Student: My starting design is an antibody Fv against the terminase small subunit from Emiliania huxleyi.

Target: MESLETIQAALVADPGNAQQTAHKGEVVTALKARLAEVMAKLENDTDNEEMLTLAADLGEVIENAEK

Starting design: VH: QVQLVESGGGLVKPGGSLRLSCAASGFTFTFTIMNWVRQAPGKGLEWVGRINPKPRNYTTDHAAPVKGRFAISRDDSENTLYLQMNSLKTEDTAVYYCTTRYLDRSRGRRRSEAVWGQGTMVTVSS VL: DIQMTQSPSSLSASVGDRVTITCRAGQSIPITVNWYQQKPGKAPKLLIYATSKLESGVPSRFSGSGSGTDFTLTISSLQREDFATYYCQQSNKNRSFGGGTKVEIK

Here is the predicted structure of the unmutated complex.
């Protein structure tokens, strides 16, 4: 999957790029699905440090992308 | 300064209601699983319930003794966790704590840490 | 709800002793266990999570082990600051606690 940084840089240079806007939407949707999976694992293993770290990292990336 | 601060405890009669708050600061609240734990005077710890964050649609689970009487909610915009207690009984008398694990990014190694509030006392008595 | 039976309910030991506290789950399911220390008037402090992982800032004299239904907390050389009550907690679904073990230093 193309990196979110690359997509965002292309959109800074060309904010009206519909192809890159759609691609960003697909990447963010995939990140949200992954976050939901991590949170589901945490429901039954609430002290899993790896999953807690991943959830926080994913959440930050998603928030930054949607600004 | 990671912190949880409970408030809203007090004296209430059996059958009454009370709402507890837990204010969070110093960490990213919006992706944490938040828990309520209570401790009756001179007794052990008892898990009360939890609330999942938004990616899990704020779903909740409660311990059997409080199911149907207590409701857990959160306001991510205020970094605040709530416990609504209804139909209170004398056996609900306890110190109520909120607690979670959060990601501590300050160490270069991203490591989760536990945090507990100081507790707020709820007394249910006629 | 899975019941957690903790033993002993209290013990006395000297500084330097090896102390072992046990916790038994009422059902054999794949669970992990947390261990907490609580001193009078204070909130609990997490020592061990996921059965055997040491929480940050906790001295290495604390260790946890176990599987299935039987779990242990070990203090390899008891110190004066270890006077406290200890609780196990299942880290799955209903997160129930054991009844606690009060450790008194002679």
């Amino acid at each position: 999957m193309e990196s979110l940084e690359t997509i965002q840089a292309a959109l800074v240079a060309d904010p009206g790029n519909a192809q890159q806007t759609a691609h960003k939407g697909e990447v963010v949707t995939a990140l949200k699905a992954r976050l939901a999976e991590v949170m589901a694992k945490l429901e039954n293993d609430t002290d899993n440090e790896e999953m807690l770290t991943l959830a926080a990292d994913l959440g930050e990336v998603i928030e930054n992308a949607e600004k | 300064q990671v912190q949880l601060v409970e408030s809203g405890g007090g004296l209430v009669k059996p059958g009454g209601s009370l709402r507890l708050s837990c204010a969070a600061s110093g960490f990213t609240f919006t992706f944490t699983i938040m828990n309520w734990v209570r401790q009756a005077p001179g007794k052990g710890l008892e898990w009360v319930g939890r609330i999942n964050p938004k990616p899990r649609n704020y779903t909740t689970d409660h311990a059997a003794p409080v199911k149907g009487r207590f409701a857990i909610s959160r306001d991510d915009s205020e970094n605040t966790l709530y416990l609504q207690m209804n139909s209170l009984k004398t056996e609900d008398t306890a110190v109520y704590y909120c607690t979670t694990r959060y990601l501590d990014r300050s160490r270069g190694r991203r490591r989760s840490e536990a945090v507990w509030g100081q507790g707020t006392m709820v007394t249910v008595s006629s | 709800d899975i019941q957690m039976t903790q033993s002993p309910s209290s013990l006395s030991a000297s500084v330097g002793d090896r102390v072992t506290i046990t916790c038994r789950a009422g059902q054999s399911i794949p669970i992990t266990v947390n261990w907490y220390q609580q001193k009078p008037g204070k909130a609990p402090k997490l020592l061990i999570y996921a059965t055997s992982k040491l929480e940050s800032g906790v001295p290495s004299r604390f260790s946890g082990s176990g599987s299935g239904t039987d779990f242990t907390l070990t203090i390899s050389s008891l110190q004066r600051e270890d006077f406290a009550t200890y609780y196990c907690q299942q880290s799955n679904k209903n997160r129930s606690f054991g009844g606690g073990t009060k450790v008194e230093i002679k």

How does it sit?

Tutor: These structures and binding effects are model predictions, so experiments might show otherwise. Numbering is sequential along each chain; HC and LC mark the binder's heavy and light chains, and unprefixed residues are the target's. The HC loops cover helical residues, including L35, M39 and L52, with arginines pairing with E43, D47, D57 and E60. The LC hydrogen-bonds to T46, D47 and E49. Each step is compared with the template, the best design so far.

Student: Does HC P55->V damage the interface?

Tutor: No, it is predicted to benefit binding and becomes the template. In CDR-H2, proline touches only L35, while valine also reaches K32 and A36. That wider coverage may help here.

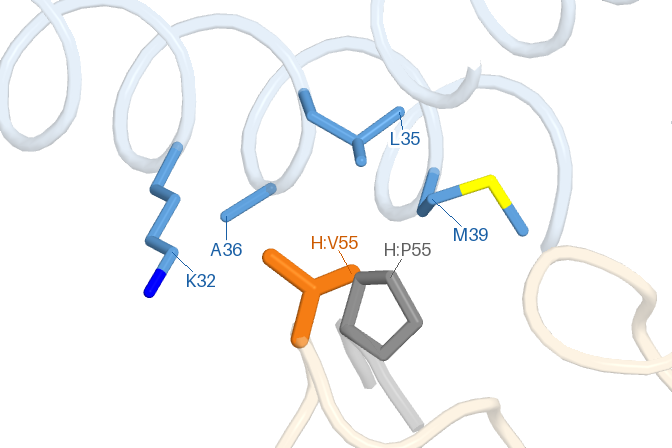
HC P55->V near K32, L35, A36 and M39, with the old side chain gray, the new orange and target residues blue. These views use one predicted model apiece and draw its polar contacts as dashes; the text follows the consensus of the predictions, so the two can differ.

Student: After HC T30->Q, does binding go down?

Tutor: No, predicted binding stays level, and the template stands. This CDR-H1 threonine hydrogen-bonds to E63, which glutamine only grazes. The bond seems dispensable, though new LC S91 bonds to T46 may compensate.

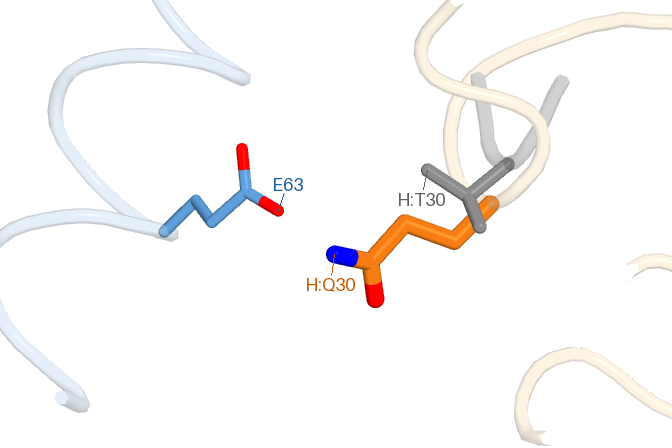
HC T30->Q near E63.

Student: Does the HC R101->E variant bind less or more avidly?

Tutor: Far less avidly, by prediction, so it is dropped. The CDR-H3 arginine forms a salt bridge with D47 and rests against L52. With glutamate, no reliable binding arrangement emerges, plausibly because its negative charge repels D47.

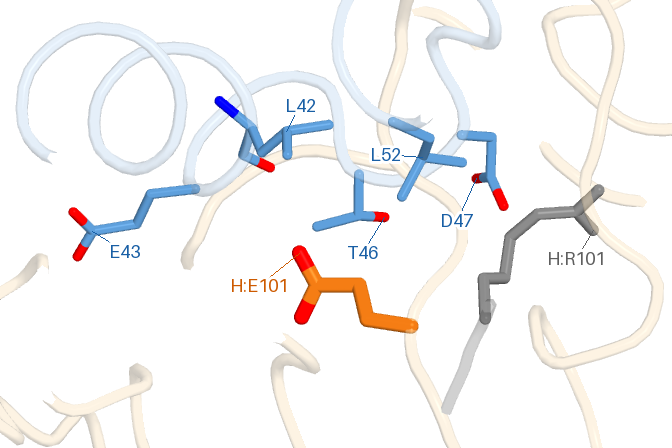
HC R101->E, overlaid on the earlier pose, near E43, T46, D47 and L52.

Student: Is HC S112->I better, worse or a tie?

Tutor: Better in the predictions, and it joins the template. In CDR-H3, serine's hydrogen bond to E49 gives way to isoleucine lying against E49 and L52. Nonpolar contact probably suits that leucine, although contacts elsewhere shift too.

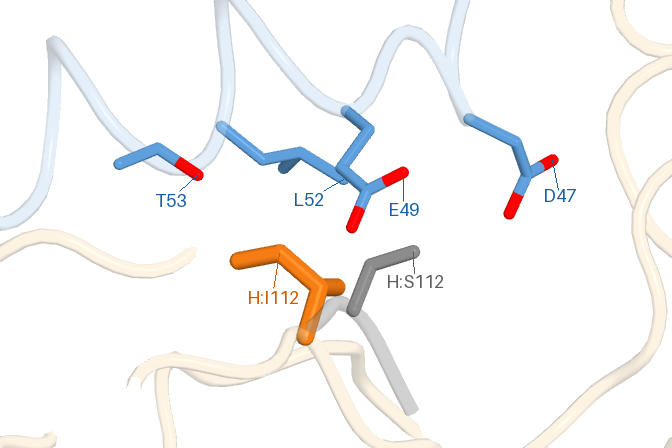
HC S112->I near E49 and L52.

Student: Do HC F31->L and LC N92->T together strengthen binding?

Tutor: No, modelled binding gets weaker, so neither stays. The CDR-H1 phenylalanine spans L35, G59 and E63, whereas leucine keeps only G59. LC position 92 is peripheral either way. Lost coverage is the likelier cause, but the substitutions are not separated.

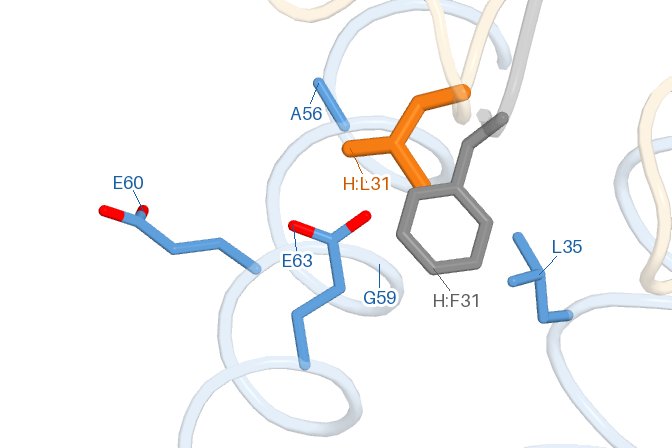
HC F31->L near L35, G59 and E63.

Student: With LC Y49->W and LC K93->R, does the variant bind more tightly?

Tutor: Yes, tighter binding is predicted, and both enter the template. The framework tryptophan keeps tyrosine's contact with D47 and E49 but loses its hydrogen bond to E49, which LC K53 now touches. Both CDR-L3 side chains only brush E43 and N44. These contacts do not clearly explain the gain or assign credit.

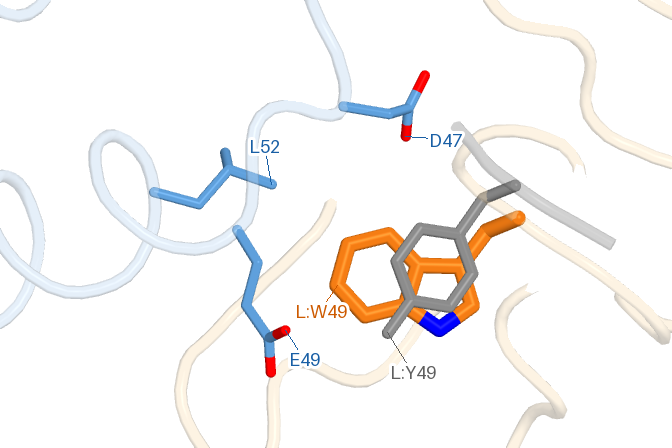
LC Y49->W near D47, E49 and L52.

Student: Do HC R56->Q and HC I112->V harm the interface?

Tutor: Yes, predicted binding suffers badly, and both are discarded. In CDR-H2, glutamine still touches A36 and M39 but loses A40 and the salt bridge with E43. Valine retains contact with L52. I suspect the missing charge, though the smaller valine could contribute.

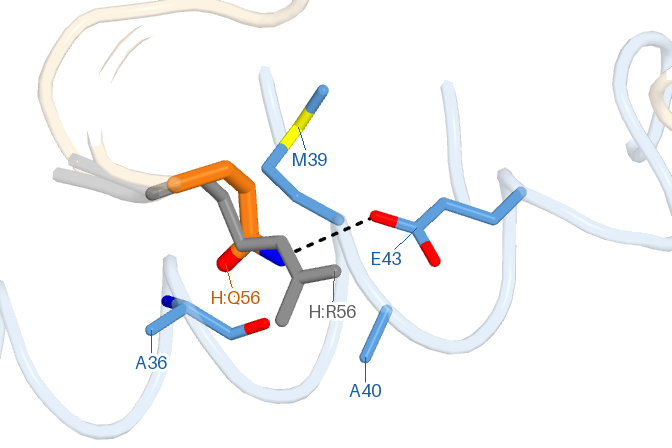
HC R56->Q near A36, M39, A40 and E43.

Student: Does binding fall after HC R101->N with HC R105->N?

Tutor: Yes, it is expected to fall, so the arginines stay. At HC 101, the D47 salt bridge becomes a hydrogen bond. At HC 105, the bridges to D57 and E60 vanish, as does a bond to the A56 backbone. Short, neutral amides probably serve these acids poorly, but either substitution could dominate.

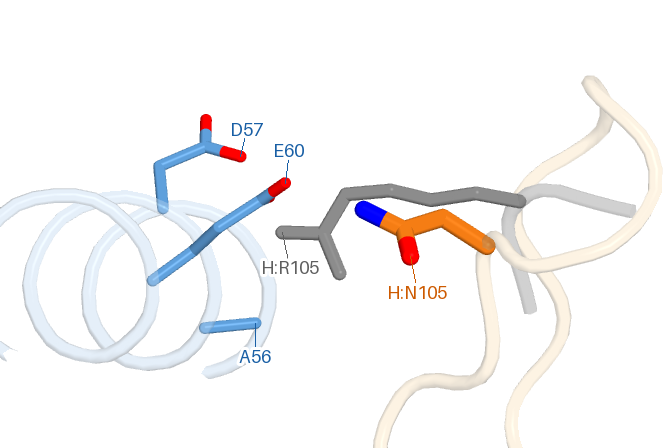
HC R105->N near A56, D57 and E60.

Student: Is binding less or more avid with LC N34->S?

Tutor: About equally avid in the model, so the template is unchanged. Both side chains hydrogen-bond to D47 from CDR-L1, suggesting either small polar group suffices.

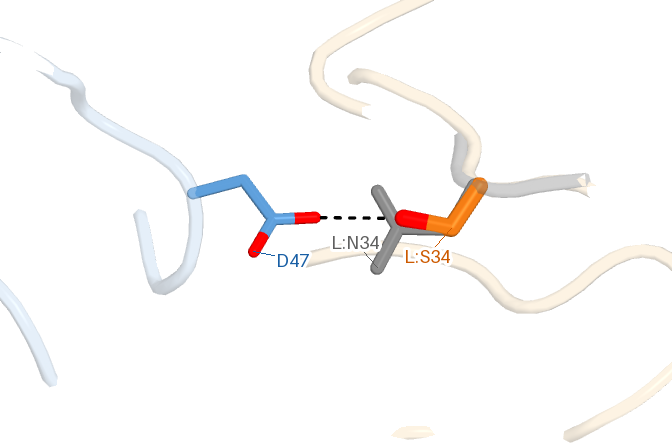
LC N34->S near D47.

Student: How would you tag LC R95->H: better, worse or tie?

Tutor: Worse, as predicted binding goes, and it is set aside. Histidine in CDR-L3 keeps contact with T46 but loses arginine's salt bridge with D47, probably because it is shorter and mostly uncharged.

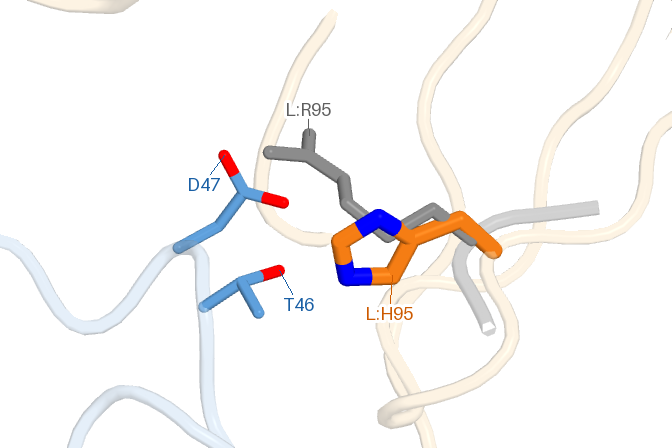
LC R95->H near T46 and D47.

Student: Does HC F31->W strengthen binding?

Tutor: No, computed binding stays about the same, so phenylalanine remains. Tryptophan keeps G59 but trades L35, I62 and E63 for M39, A55 and A56. Either large ring seems to cover enough helical surface.

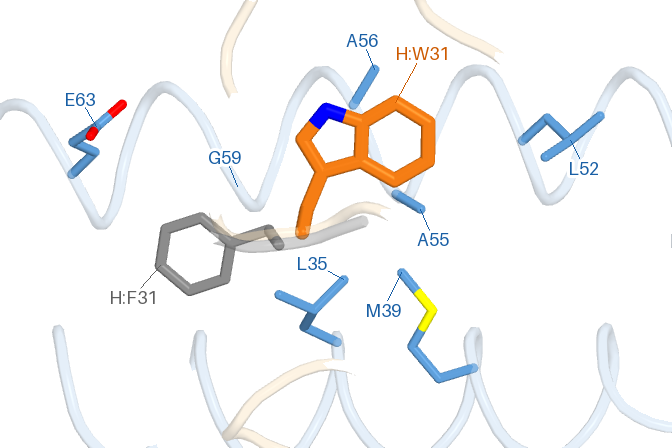
HC F31->W near L35, M39, A55, A56, G59 and E63.

Student: Does HC R105->Y bind more tightly than the template?

Tutor: No, predicted binding is weaker, and arginine stays. Tyrosine touches and hydrogen-bonds to E60, but gives up the salt bridges with D57 and E60 and the A56 backbone bond. This lone substitution suggests that positive charge matters here.

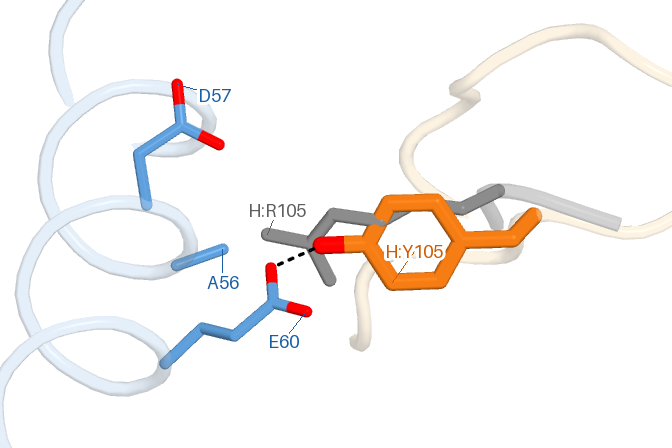
HC R105->Y near A56, D57 and E60.

Student: Is HC P53->I damaging to the interface?

Tutor: No, it likely benefits binding in the model and is carried forward. In CDR-H2, proline touches M39, while isoleucine covers L35 as well, and neighbouring HC N52 gains a hydrogen bond to the M39 backbone. A fuller fit against this hydrophobic patch may explain the gain.

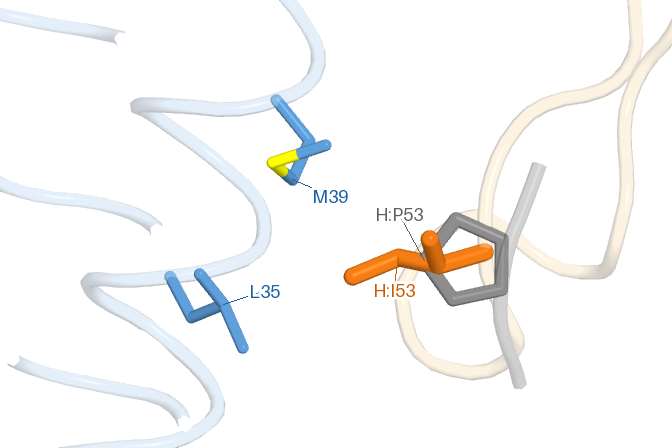
HC P53->I near L35 and M39.

Student: Does binding drop with HC T59->S?

Tutor: No, it is predicted to stay level, and threonine remains. Both CDR-H2 side chains only skim E43, so the lost methyl presumably contributes little.

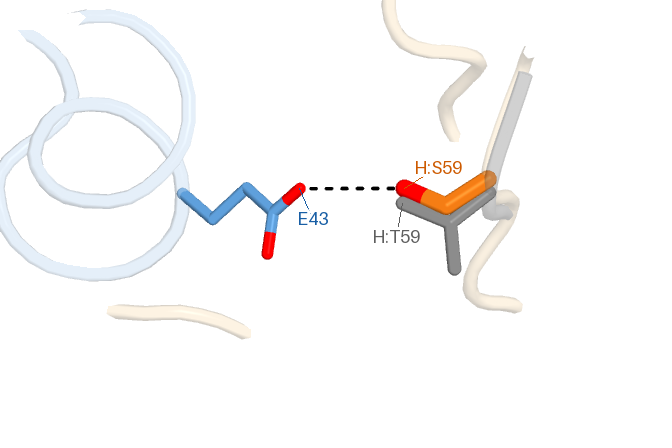
HC T59->S near E43.

Student: Does HC V55->P bind less or more avidly?

Tutor: About equally avidly, by prediction, and valine stays. Proline makes scant contact with K32, L35 and A36, so valine's earlier advantage seems to depend on context. Perhaps HC I53, now covering L35, makes it less necessary.

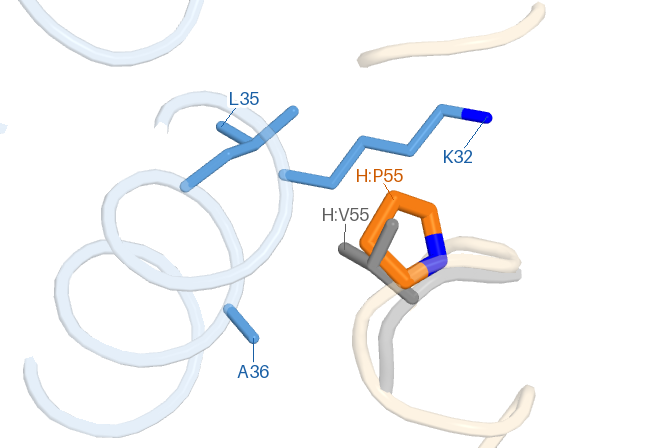
HC V55->P near K32, L35 and A36.

Student: Better, worse or tie for HC T28->R with HC V55->Y?

Tutor: A predicted tie, so neither is adopted. In CDR-H1, arginine forms salt bridges with E60 and E63, where threonine hardly reaches E63. Tyrosine keeps K32 and L35 but loses A36. The substitutions may offset each other, or both may matter little.

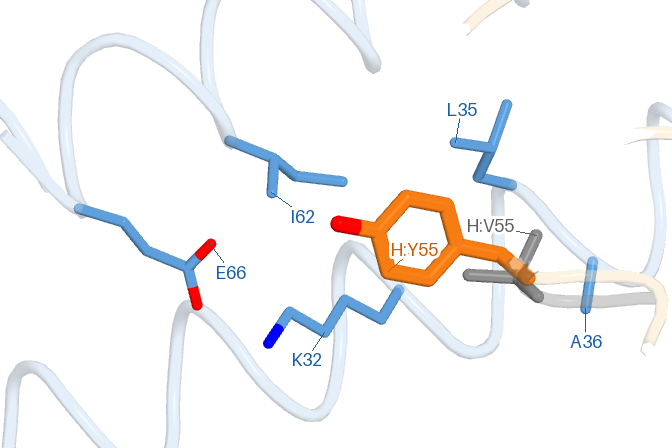
HC V55->Y near K32, L35, A36, I62 and E66.

Student: Which design is best overall?

Tutor: The one carrying HC P53->I, HC P55->V, HC S112->I, LC Y49->W and LC K93->R. It is predicted to bind far better than the start, with a confidently modelled interface, in which LC R93 now pairs with E43.

Final design: VH: QVQLVESGGGLVKPGGSLRLSCAASGFTFTFTIMNWVRQAPGKGLEWVGRINIKVRNYTTDHAAPVKGRFAISRDDSENTLYLQMNSLKTEDTAVYYCTTRYLDRSRGRRRIEAVWGQGTMVTVSS VL: DIQMTQSPSSLSASVGDRVTITCRAGQSIPITVNWYQQKPGKAPKLLIWATSKLESGVPSRFSGSGSGTDFTLTISSLQREDFATYYCQQSNRNRSFGGGTKVEIK

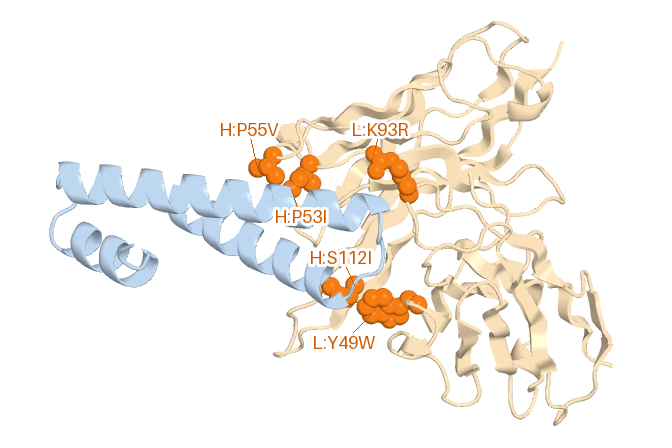
The final complex, with the target pale blue, the binder pale orange and side chains that differ from the start as orange spheres.

Student: What does this target want from a binder?

Tutor: The predictions favor positive charges at its acids and nonpolar side chains on its hydrophobic patches. Keep HC R101 and LC R95 at D47, HC R105 at D57 and E60, and probably HC R56 at E43. Use isoleucine at HC 53 for L35 and M39, and at HC 112 for L52. A large aromatic appears to suit HC 31, and a small hydrogen-bond donor LC 34. Valine at HC 55 helps in some contexts, while LC W49 and LC R93 are supported only as a pair.

Avoid neutralizing the central arginines and, above all, placing an acid at HC 101. Extra salt bridges do not guarantee a predicted gain, so preserve the existing ones while extending the hydrophobic fit.